Side-chain substitutions in a minibinder against an AhpC/TSA family protein

This site asks a binder to cover exposed aromatic rings while accommodating the charged and polar groups that lie between them. Burying a ring is generally favorable, but stripping water from a nearby carboxylate is costly unless it gains a new partner. The target was an AhpC/TSA family protein from Gammaproteobacteria, and the binder was a largely helical minibinder of 71 residues.

Target sequence: MQLFKDLRNRFLFAVFVMFFALPVQAKDAYALPEFTQKSAQEWLNSKPLTKKDLLGKVTLVDFWTFDCWNCYRSFPWLHGVENKYKSKGFQIIGIHSPEFDHEKIHANIKAKIKQFKITNPVMVDNDMGYWRAMNNRYWPAYYIVDKKGRVRANYIGETHKNTAQANQIEATIEKLLAEK

Starting binder sequence: EPVFEFGTGRDFIRAYEYYKSRGLSLAEIGERIFEVIGEEEAEELLKVLFEEPPFYKLFKKLLKLYKEARR

Predicted complex (target, then binder):
């Protein structure tokens, strides 16, 4: 081991470490995939939406399912976000992507939407088509879409008010609301 | 030893099947699972879970055993 003899390697390593402390490169924005369900039967709390309907608004796309534990525990925060930003051109669109067969039953989904006091539009994703189109892998997952219909960030997992992730999501929403 | 976190019904099923395969009794399985979830949170989940899913009756049974063991 010639670690002591490699002063140039230590210098290059130190320089690399200093530059490695720079911010991680942000993920590139991409166009939100079009909603995969077109019929009124697959949309709850609204008529069917298209991604054109999102233009000019900041949208949080929320992947959930009604017997998802982490989703249920996040609803108080999510309702708070909706209440805080709705008048500023913010909206939530829920994507109900089932984990179990009983979660595919529209009557069950409707009952839980009412129980959880969810008033935002919800697309029923029983074939998991939108889950796959978004390359989603988790419940809950939140995708933040800018006024031009581009996904600018995504966040995964249970979220509570005044946590690091909640603060990051809300800061992103505020940034995107301030953009033209 | 796997570390289980409980965010969905499949997490619960996986933990149950693991401990059952290791030969744990229902009371022992309930102890392992509800030490992580917590009794109060488990009671809240029972109020909102559908009774239809394959894990609901098992969840309720294990929670009952857990509560009885701690009296």
């Amino acid at each position: 081991m010639q670690l002591f003899k490699d002063l140039r390697n230590r210098f290059l390593f130190a320089v690399f470490v200093m530059f490695f402390a720079l911010p991680v490169q942000a993920k590139d924005a991409y166009a939100l995939p079009e909603f995969t369900q077109k019929s009124a039967q697959e949309w709850l709390n609204s008529k069917p939406l298209t991604k054109k309907d999102l233009l000019g608004k900041v949208t949080l796309v929320d992947f959930w399912t009604f017997d998802c534990w982490n989703c249920y525990r996040s609803f108080p925060w999510l309702h708070g976000v909706e209440n805080k930003y709705k008048s500023k051109g913010f909206q939530i669109i829920g994507i109900h992507s089932p984990e179990f067969d009983h979660e595919k039953i529209h009557a069950n989904i409707k009952a839980k939407i009412k129980q959880f006091k969810i008033t935002n539009p919800v697309m029923v994703d029983n074939d998991m088509g939108y889950w796959r189109a978004m390359n989603n892998r988790y419940w809950p997952a939140y995708y933040i879409v800018d006024k031009k219909g581009r996904v600018r960030a995504n966040y995964i997992g249970e979220t509570h008010k005044n946590t690091a992730q909640a603060n990051q999501i809300e800061a992103t929403i505020e940034k995107l609301l301030a953009e033209k | 030893e796997p570390v289980f976190e409980f965010g969905t019904g499949r997490d619960f099923i996986r933990a149950y099947e693991y401990y059952k395969s290791r030969g744990l009794s229902l009371a022992e399985i309930g102890e392992r699972i509800f030490e992580v979830i917590g009794e109060e949170e488990a009671e809240e989940l029972l109020k909102v879970l559908f009774e239809e899913p394959p894990f609901y009756k098992l969840f309720k049974k294990l929670l009952k055993l857990y509560k009885e063991a701690r009296r």

All structures and outcomes were computed rather than measured, with each effect judged by comparing predicted interfaces. Every round altered the current lead, meaning the best binder up to that point.

The first round changed leucine 45 to serine in the binder's third helix, where the leucine lay against target Trp69. Predicted binding afterward was about the same, and the starting design remained the lead. The serine still touched Trp69 and also hydrogen-bonded to it, while binder Thr8 reached target Cys68. The new contacts may have offset the lost hydrocarbon surface.

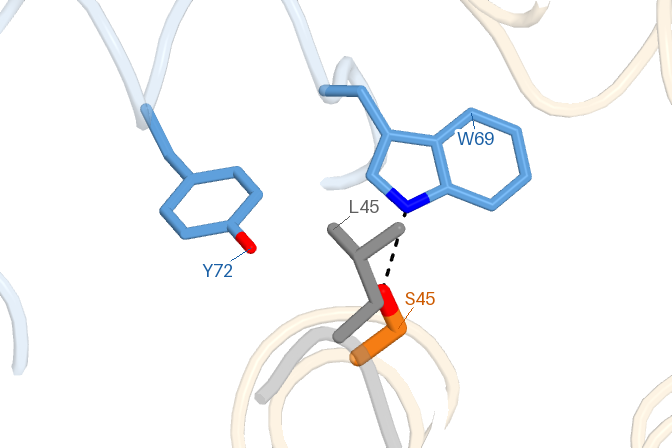
Leucine 45 to serine beside target Trp69 and Tyr72, with the old side chain in gray, the new one in orange and target residues in blue. These views use one predicted model apiece and draw its polar contacts as dashes; a bond that most other predictions lack is treated as absent in the text.

The second round combined leucine 45 to isoleucine, valine 48 to threonine and leucine 49 to glycine. Leu45 touched target Trp69, Val48 sat against target Tyr72 and Phe116 with a backbone hydrogen bond to Lys112, and Leu49, in the following loop, met target Asp67. The combination likely disfavored complex formation and was dropped. The binder could not be placed reliably. Added polarity or a looser loop might have been responsible, but no single substitution could be blamed.

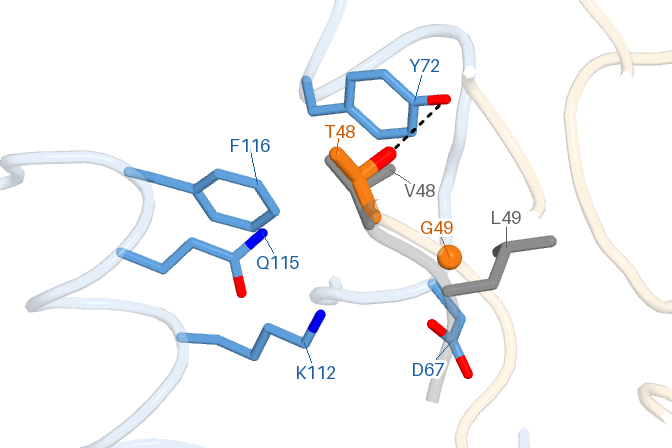
Valine 48 to threonine and leucine 49 to glycine, near target Asp67, Tyr72, Lys112 and Phe116.

Next came glycine 7 to phenylalanine, arginine 10 to methionine and phenylalanine 59 to isoleucine. Gly7, in a loop, made backbone-to-backbone hydrogen bonds with target Trp69 and Asn70. Arg10, in the first helix, formed a salt bridge and a hydrogen bond with target Glu99 and touched Phe100, while Phe59, in the fourth helix, met target Trp69. The change was predicted to hurt binding and gave no dependable pose. Methionine cannot form a salt bridge, and a ring at position 7 may have crowded the paired backbones.

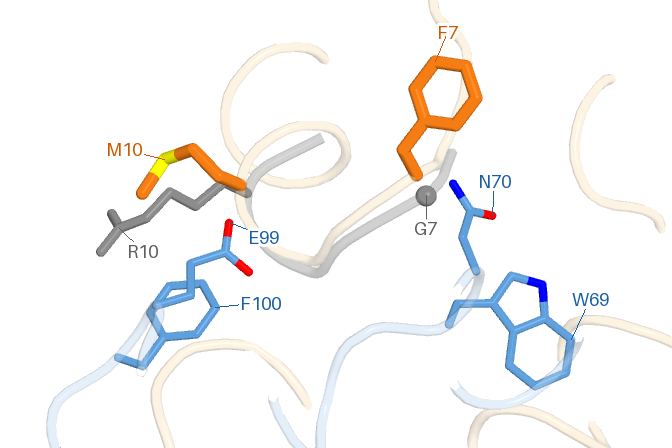
Arginine 10 to methionine and glycine 7 to phenylalanine, with target Trp69, Asn70, Glu99 and Phe100.

The fourth round made arginine 10 to proline, isoleucine 37 to tryptophan and glutamate 52 to arginine. Arg10 paired with target Glu99, Ile37 in the second helix touched target Trp69, and Glu52 in a loop touched target His102. Carrying these, the binder formed a far weaker predicted interaction than the current lead, with no settled position. Proline removes a charge and can distort a helix, although the other substitutions may also have contributed.

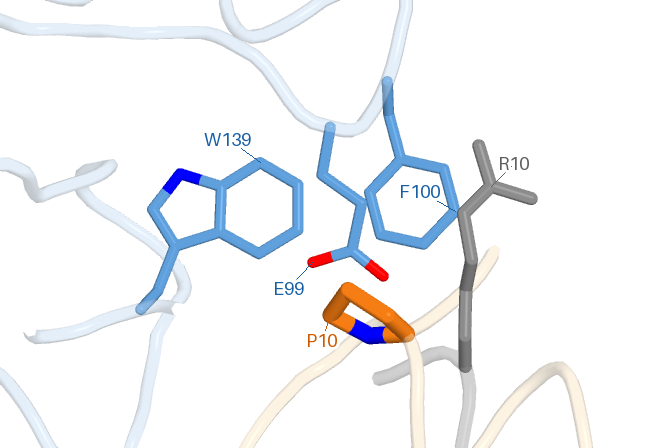
Arginine 10 to proline, with target Glu99, Phe100 and Trp139.

Phenylalanine 6 to leucine was then evaluated alone. This loop residue rested on target Trp69 and made a backbone hydrogen bond to target Arg73. The result was modelled as a looser binder than the current lead, and its placement was uncertain. A large aromatic side chain may be useful here, either to meet Trp69 or to support the binder's own loop.

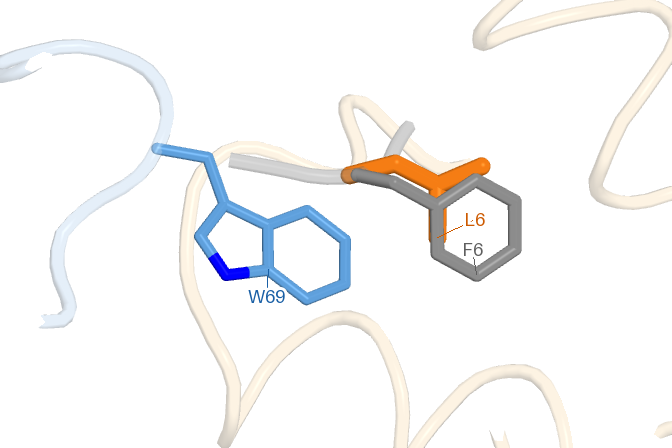
Phenylalanine 6 to leucine, beside target Trp69.

The sixth round considered phenylalanine 55 to alanine in the fourth helix, where the ring lay against target Phe100. Relative to the current lead, predicted affinity was lowered. No trustworthy contacts could be read, but a methyl group was presumably too short to replace the packing between rings.

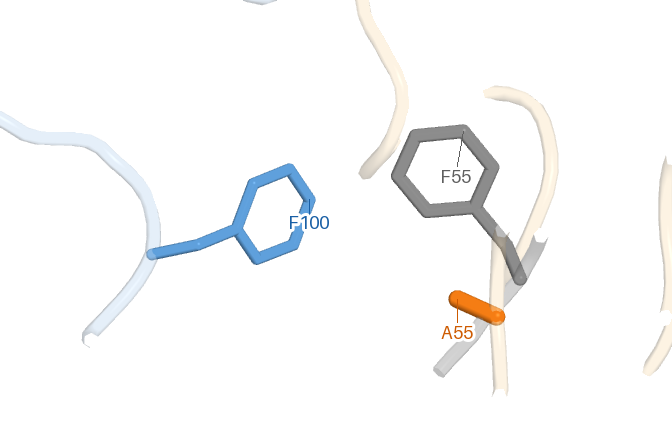
Phenylalanine 55 to alanine, beside target Phe100.

The seventh round changed glutamate 44 to lysine, at a third-helix position that only grazed target Tyr72. Computed binding after this substitution was far weaker, and the complex was poorly defined. So slight an original contact did not explain the loss. Repulsion from target Arg73 was one possibility, and disturbed charge pairing within the binder was another.

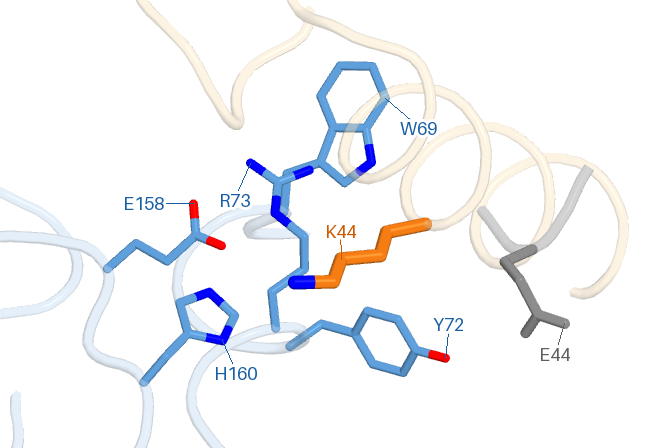
Glutamate 44 to lysine, laid onto the earlier design's pose, with target Trp69, Tyr72, Arg73, Glu158 and His160.

Valine 48 to serine followed, at the end of the third helix, where the valine nestled against target Tyr72 and Phe116. This likely disfavored complex formation, so the starting design was still the lead. The variant had no reliable pose, but a small hydroxyl side chain was probably a poor match for those aromatic neighbors.

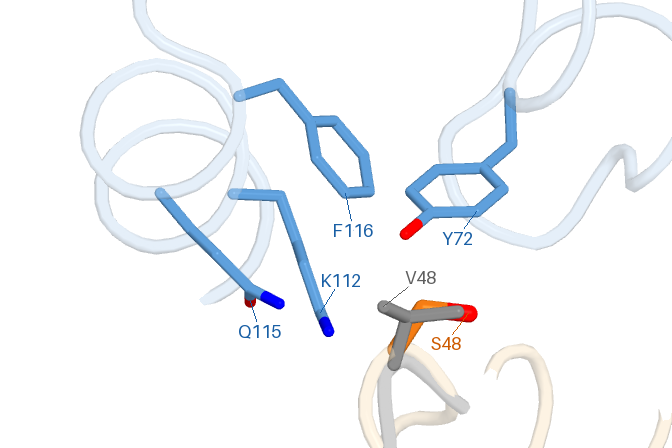
Valine 48 to serine, with target Tyr72, Lys112, Gln115 and Phe116.

The ninth round changed phenylalanine 55 to tyrosine, again at the position facing target Phe100. The change was predicted to help binding, and the variant became the current lead. Tyrosine kept the Phe100 contact, while binder Glu52 lost its contact with target His102. Retaining the ring fitted the alanine result, but the hydroxyl had no evident target partner in this model, so the contacts left the gain unexplained.

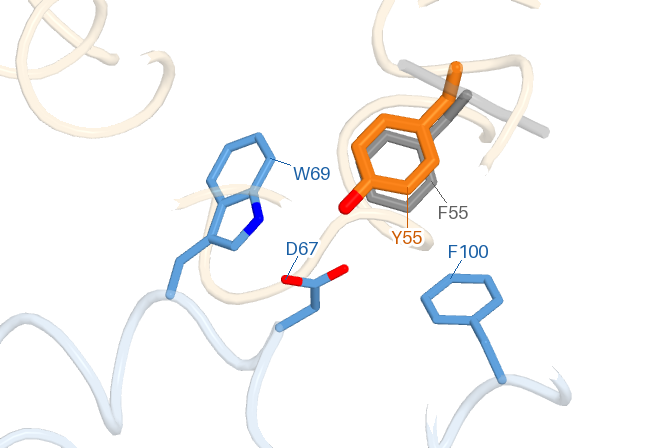
Phenylalanine 55 to tyrosine, with target Asp67, Trp69 and Phe100.

On that background came glycine 9 to proline, at the start of the first helix, where the glycine only brushed target Asp67, Trp69 and Phe100. With proline, the binder formed a stronger modelled interaction than the current lead, and the substitution was kept. Pro9 packed against all three residues. Binder Tyr55 now hydrogen-bonded to target Asp67 and His102 and leaned on the histidine, while binder Ile37 and Leu49 lost their contacts with target Trp69 and Asp67, respectively. Proline is well tolerated at the beginning of a helix, and here it probably filled a gap while stiffening the backbone.

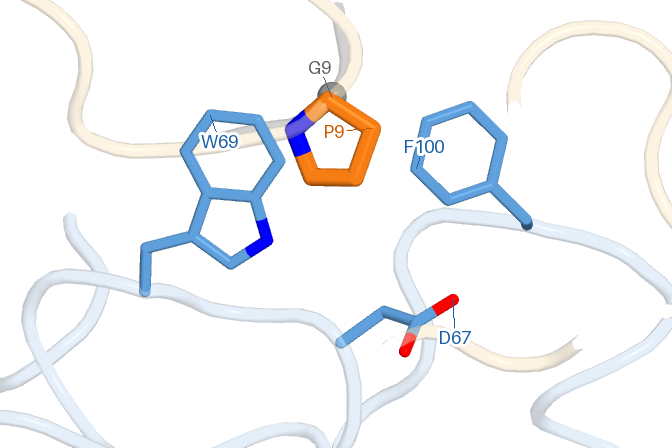
Glycine 9 to proline, with target Asp67, Trp69 and Phe100.

The eleventh round evaluated phenylalanine 50 to tyrosine. This loop residue sat among target Phe66, His102, Asn108 and Lys112, with a backbone hydrogen bond to Asp67. The variant was predicted to bind more loosely than the current lead and was set aside. Tyrosine gained a hydrogen bond to Asn108 and lost the Lys112 contact, keeping the rest. The new bond may not have repaid the cost of desolvating the hydroxyl and giving up that packing.

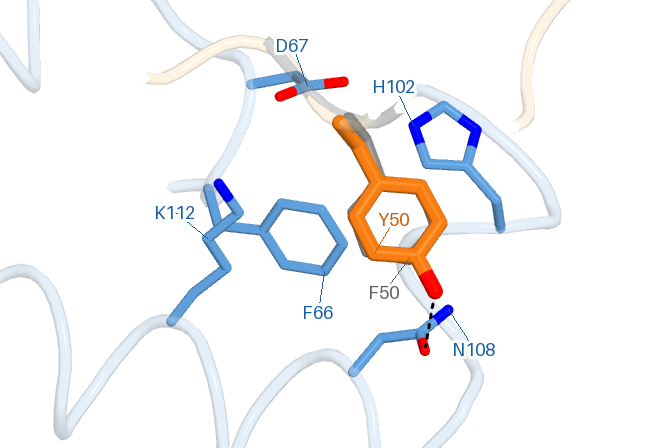
Phenylalanine 50 to tyrosine, among target Phe66, Asp67, His102, Asn108 and Lys112.

The twelfth round brought together phenylalanine 6 to tryptophan, threonine 8 to methionine and phenylalanine 59 to valine. Both phenylalanines touched target Trp69, whereas the loop residue Thr8 by now only skimmed target Asp67, Trp69 and Glu99. Predicted affinity rose relative to the current lead, and all three were carried forward. Met8 lay against target Cys68, Glu99 and Trp139, and binder Arg10 traded target Phe100 for Trp139 and gained a backbone hydrogen bond to Glu99. Trp6 scarcely reached Trp69 and lacked the bond to target Arg73, and Val59 made no consistent contact. The contacts pointed toward methionine, though this round could not isolate it.

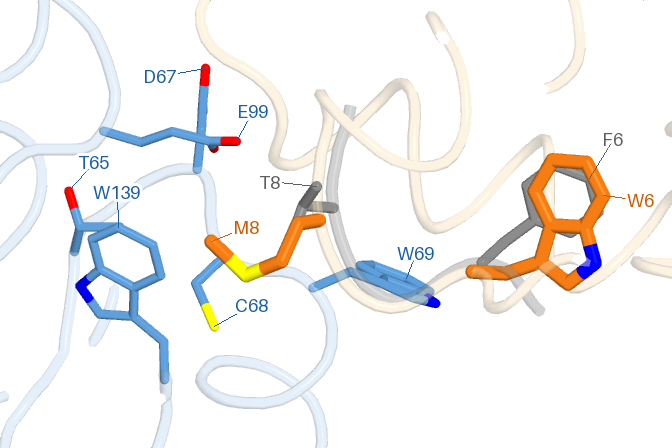
Threonine 8 to methionine and phenylalanine 6 to tryptophan, near target Cys68, Trp69, Glu99 and Trp139.

Next were methionine 8 to serine, valine 48 to leucine and leucine 49 to glycine. Met8 covered target Cys68, Glu99 and Trp139, Val48 touched target Trp69, Tyr72 and Phe116, and Leu49 was back against target Asp67. Binding afterward was predicted to be much weaker, with no credible pose. Two shortened side chains may have removed packing while leucine crowded position 48, but these effects were not separable.

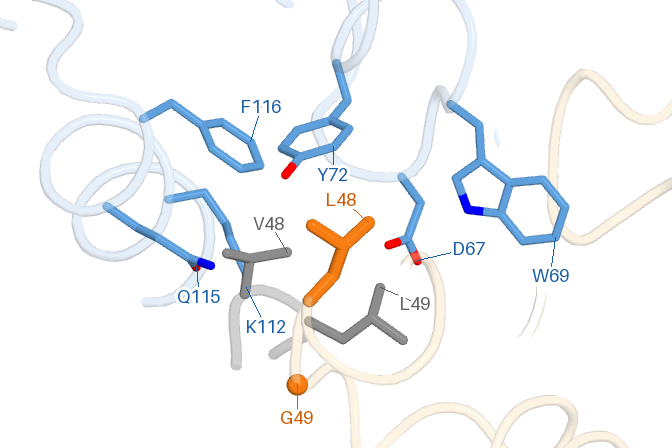
Valine 48 to leucine and leucine 49 to glycine, near target Asp67, Trp69, Tyr72 and Phe116.

The fourteenth round joined methionine 8 to serine with glutamate 41 to threonine and valine 48 to asparagine. Met8 and Val48 sat as before, and Glu41, in the third helix, touched and hydrogen-bonded to target Trp69 and formed a salt bridge with Arg73. Together they likely disfavored complex formation by a wide margin. The binder's position was unresolved, plausibly because two nonpolar contacts and a charge pair were compromised at once.

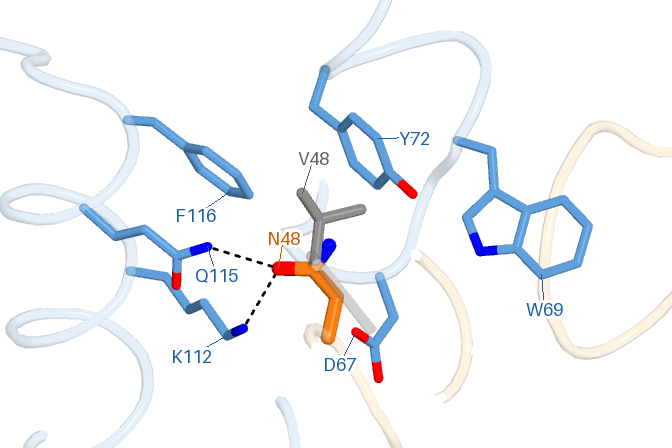
Valine 48 to asparagine, near target Trp69, Tyr72, Lys112 and Phe116.

Methionine 8 to threonine then restored the starting residue alone, at the position covering target Cys68, Glu99 and Trp139. The change hurt predicted binding, and methionine stayed. Threonine touched and hydrogen-bonded to Glu99 but reached neither Cys68 nor Trp139, and binder Arg10 shifted from target Trp139 back to Phe100. This isolated a benefit of Met8, probably from the reach of its long nonpolar side chain.

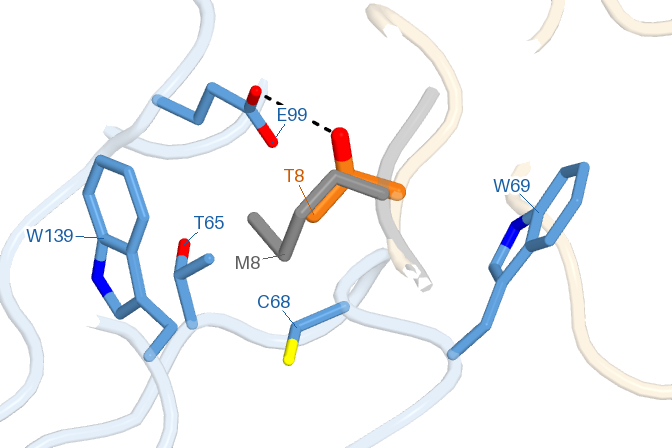
Methionine 8 to threonine, near target Cys68, Glu99 and Trp139.

The sixteenth round made methionine 8 to phenylalanine, glutamate 44 to asparagine and tyrosine 55 to threonine. Met8 occupied the same patch, Glu44 now touched target Trp69 and Tyr72 and hydrogen-bonded to the latter, and Tyr55 engaged target Asp67, Phe100 and His102. So altered, the binder had a far weaker computed interaction than the current lead and no well-defined pose. Losing the ring at position 55 was a plausible cause, given the alanine result, but the other substitutions could not be excluded.

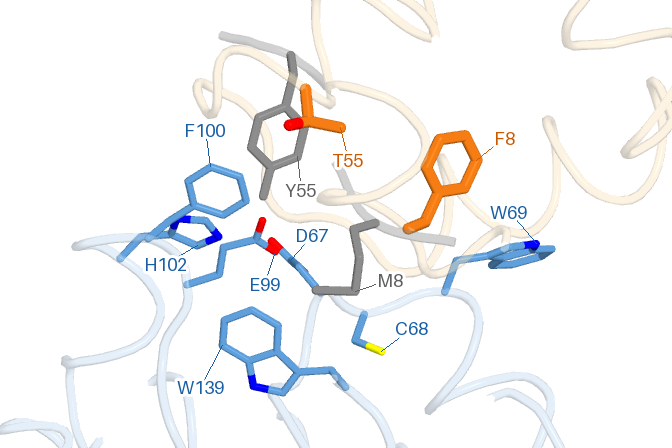
Methionine 8 to phenylalanine and tyrosine 55 to threonine, near target Asp67, Cys68, Glu99, Phe100, His102 and Trp139.

The seventeenth round evaluated tryptophan 6 to phenylalanine, leucine 49 to isoleucine and valine 59 to phenylalanine. Trp6 had only glancing contact with target Trp69, Leu49 touched target Asp67, and Val59 had no stable target partner. The result was predicted to be a tighter binder than the current lead and replaced it. All three new side chains packed against Trp69, and Phe6 regained its backbone hydrogen bond to target Arg73. Binder Glu41 also settled against Arg73, while binder Arg10 and Glu44 gave up some contacts. Fuller enclosure of Trp69 was the likely reason, with the credit belonging to the set.

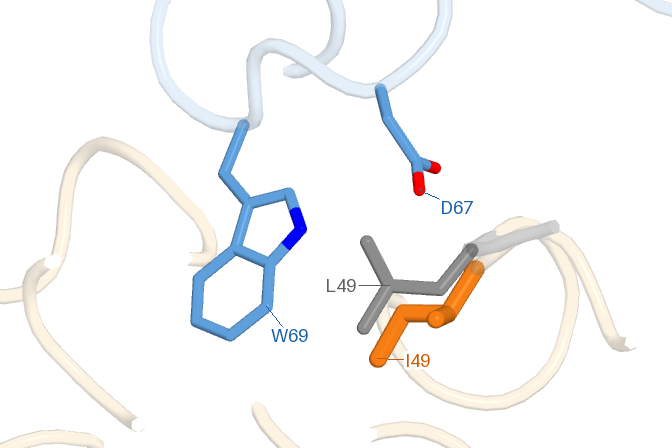
Leucine 49 to isoleucine, with target Asp67 and Trp69.

That variant was the best of the series, with predicted binding far better than that of the start. It differed from the start by threonine 8 to methionine, glycine 9 to proline, leucine 49 to isoleucine and phenylalanine 55 to tyrosine.

Final binder sequence: EPVFEFGMPRDFIRAYEYYKSRGLSLAEIGERIFEVIGEEEAEELLKVIFEEPPYYKLFKKLLKLYKEARR

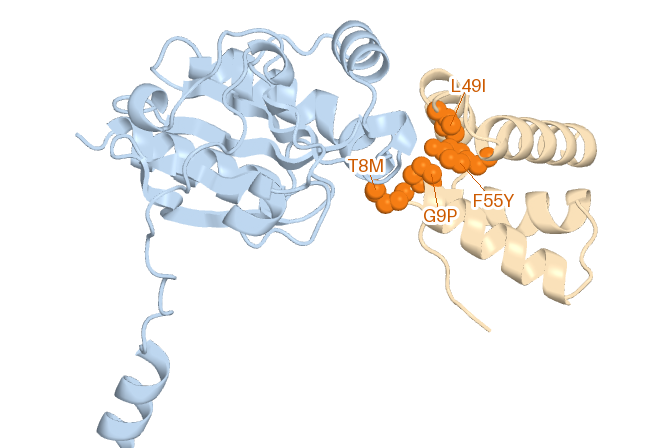
The whole final complex, with the target in pale blue, the binder in pale orange and the side chains that differ from the start as orange spheres.

For this target, the predictions favored a nonpolar collar around its Trp69, built from binder Phe6, Pro9, Phe12, Leu45, Ile49 and Phe59, with Gly7 pairing backbone to backbone alongside. Position 45 also accepted serine in the starting design. Beyond the collar, they favored a long, flexible methionine at 8 for target Cys68 and Trp139, a compact valine at 48 for target Tyr72 and Phe116, and phenylalanine at 50 beside target Phe66. At 55 they favored tyrosine, whose ring covered target Phe100 and whose hydroxyl could reach Asp67 and His102. The best design also kept salt bridges from binder Arg10 and Glu41 to target Glu99 and Arg73, although neither was tested alone.

The predictions disfavored removing the ring at binder position 6 or 55, placing threonine at 8 or serine at 48, adding a hydroxyl at 50 and, especially, reversing the charge at 44. Where a substitution exchanged packing for a new hydrogen bond, as at 8 and 50, they favored keeping the packing.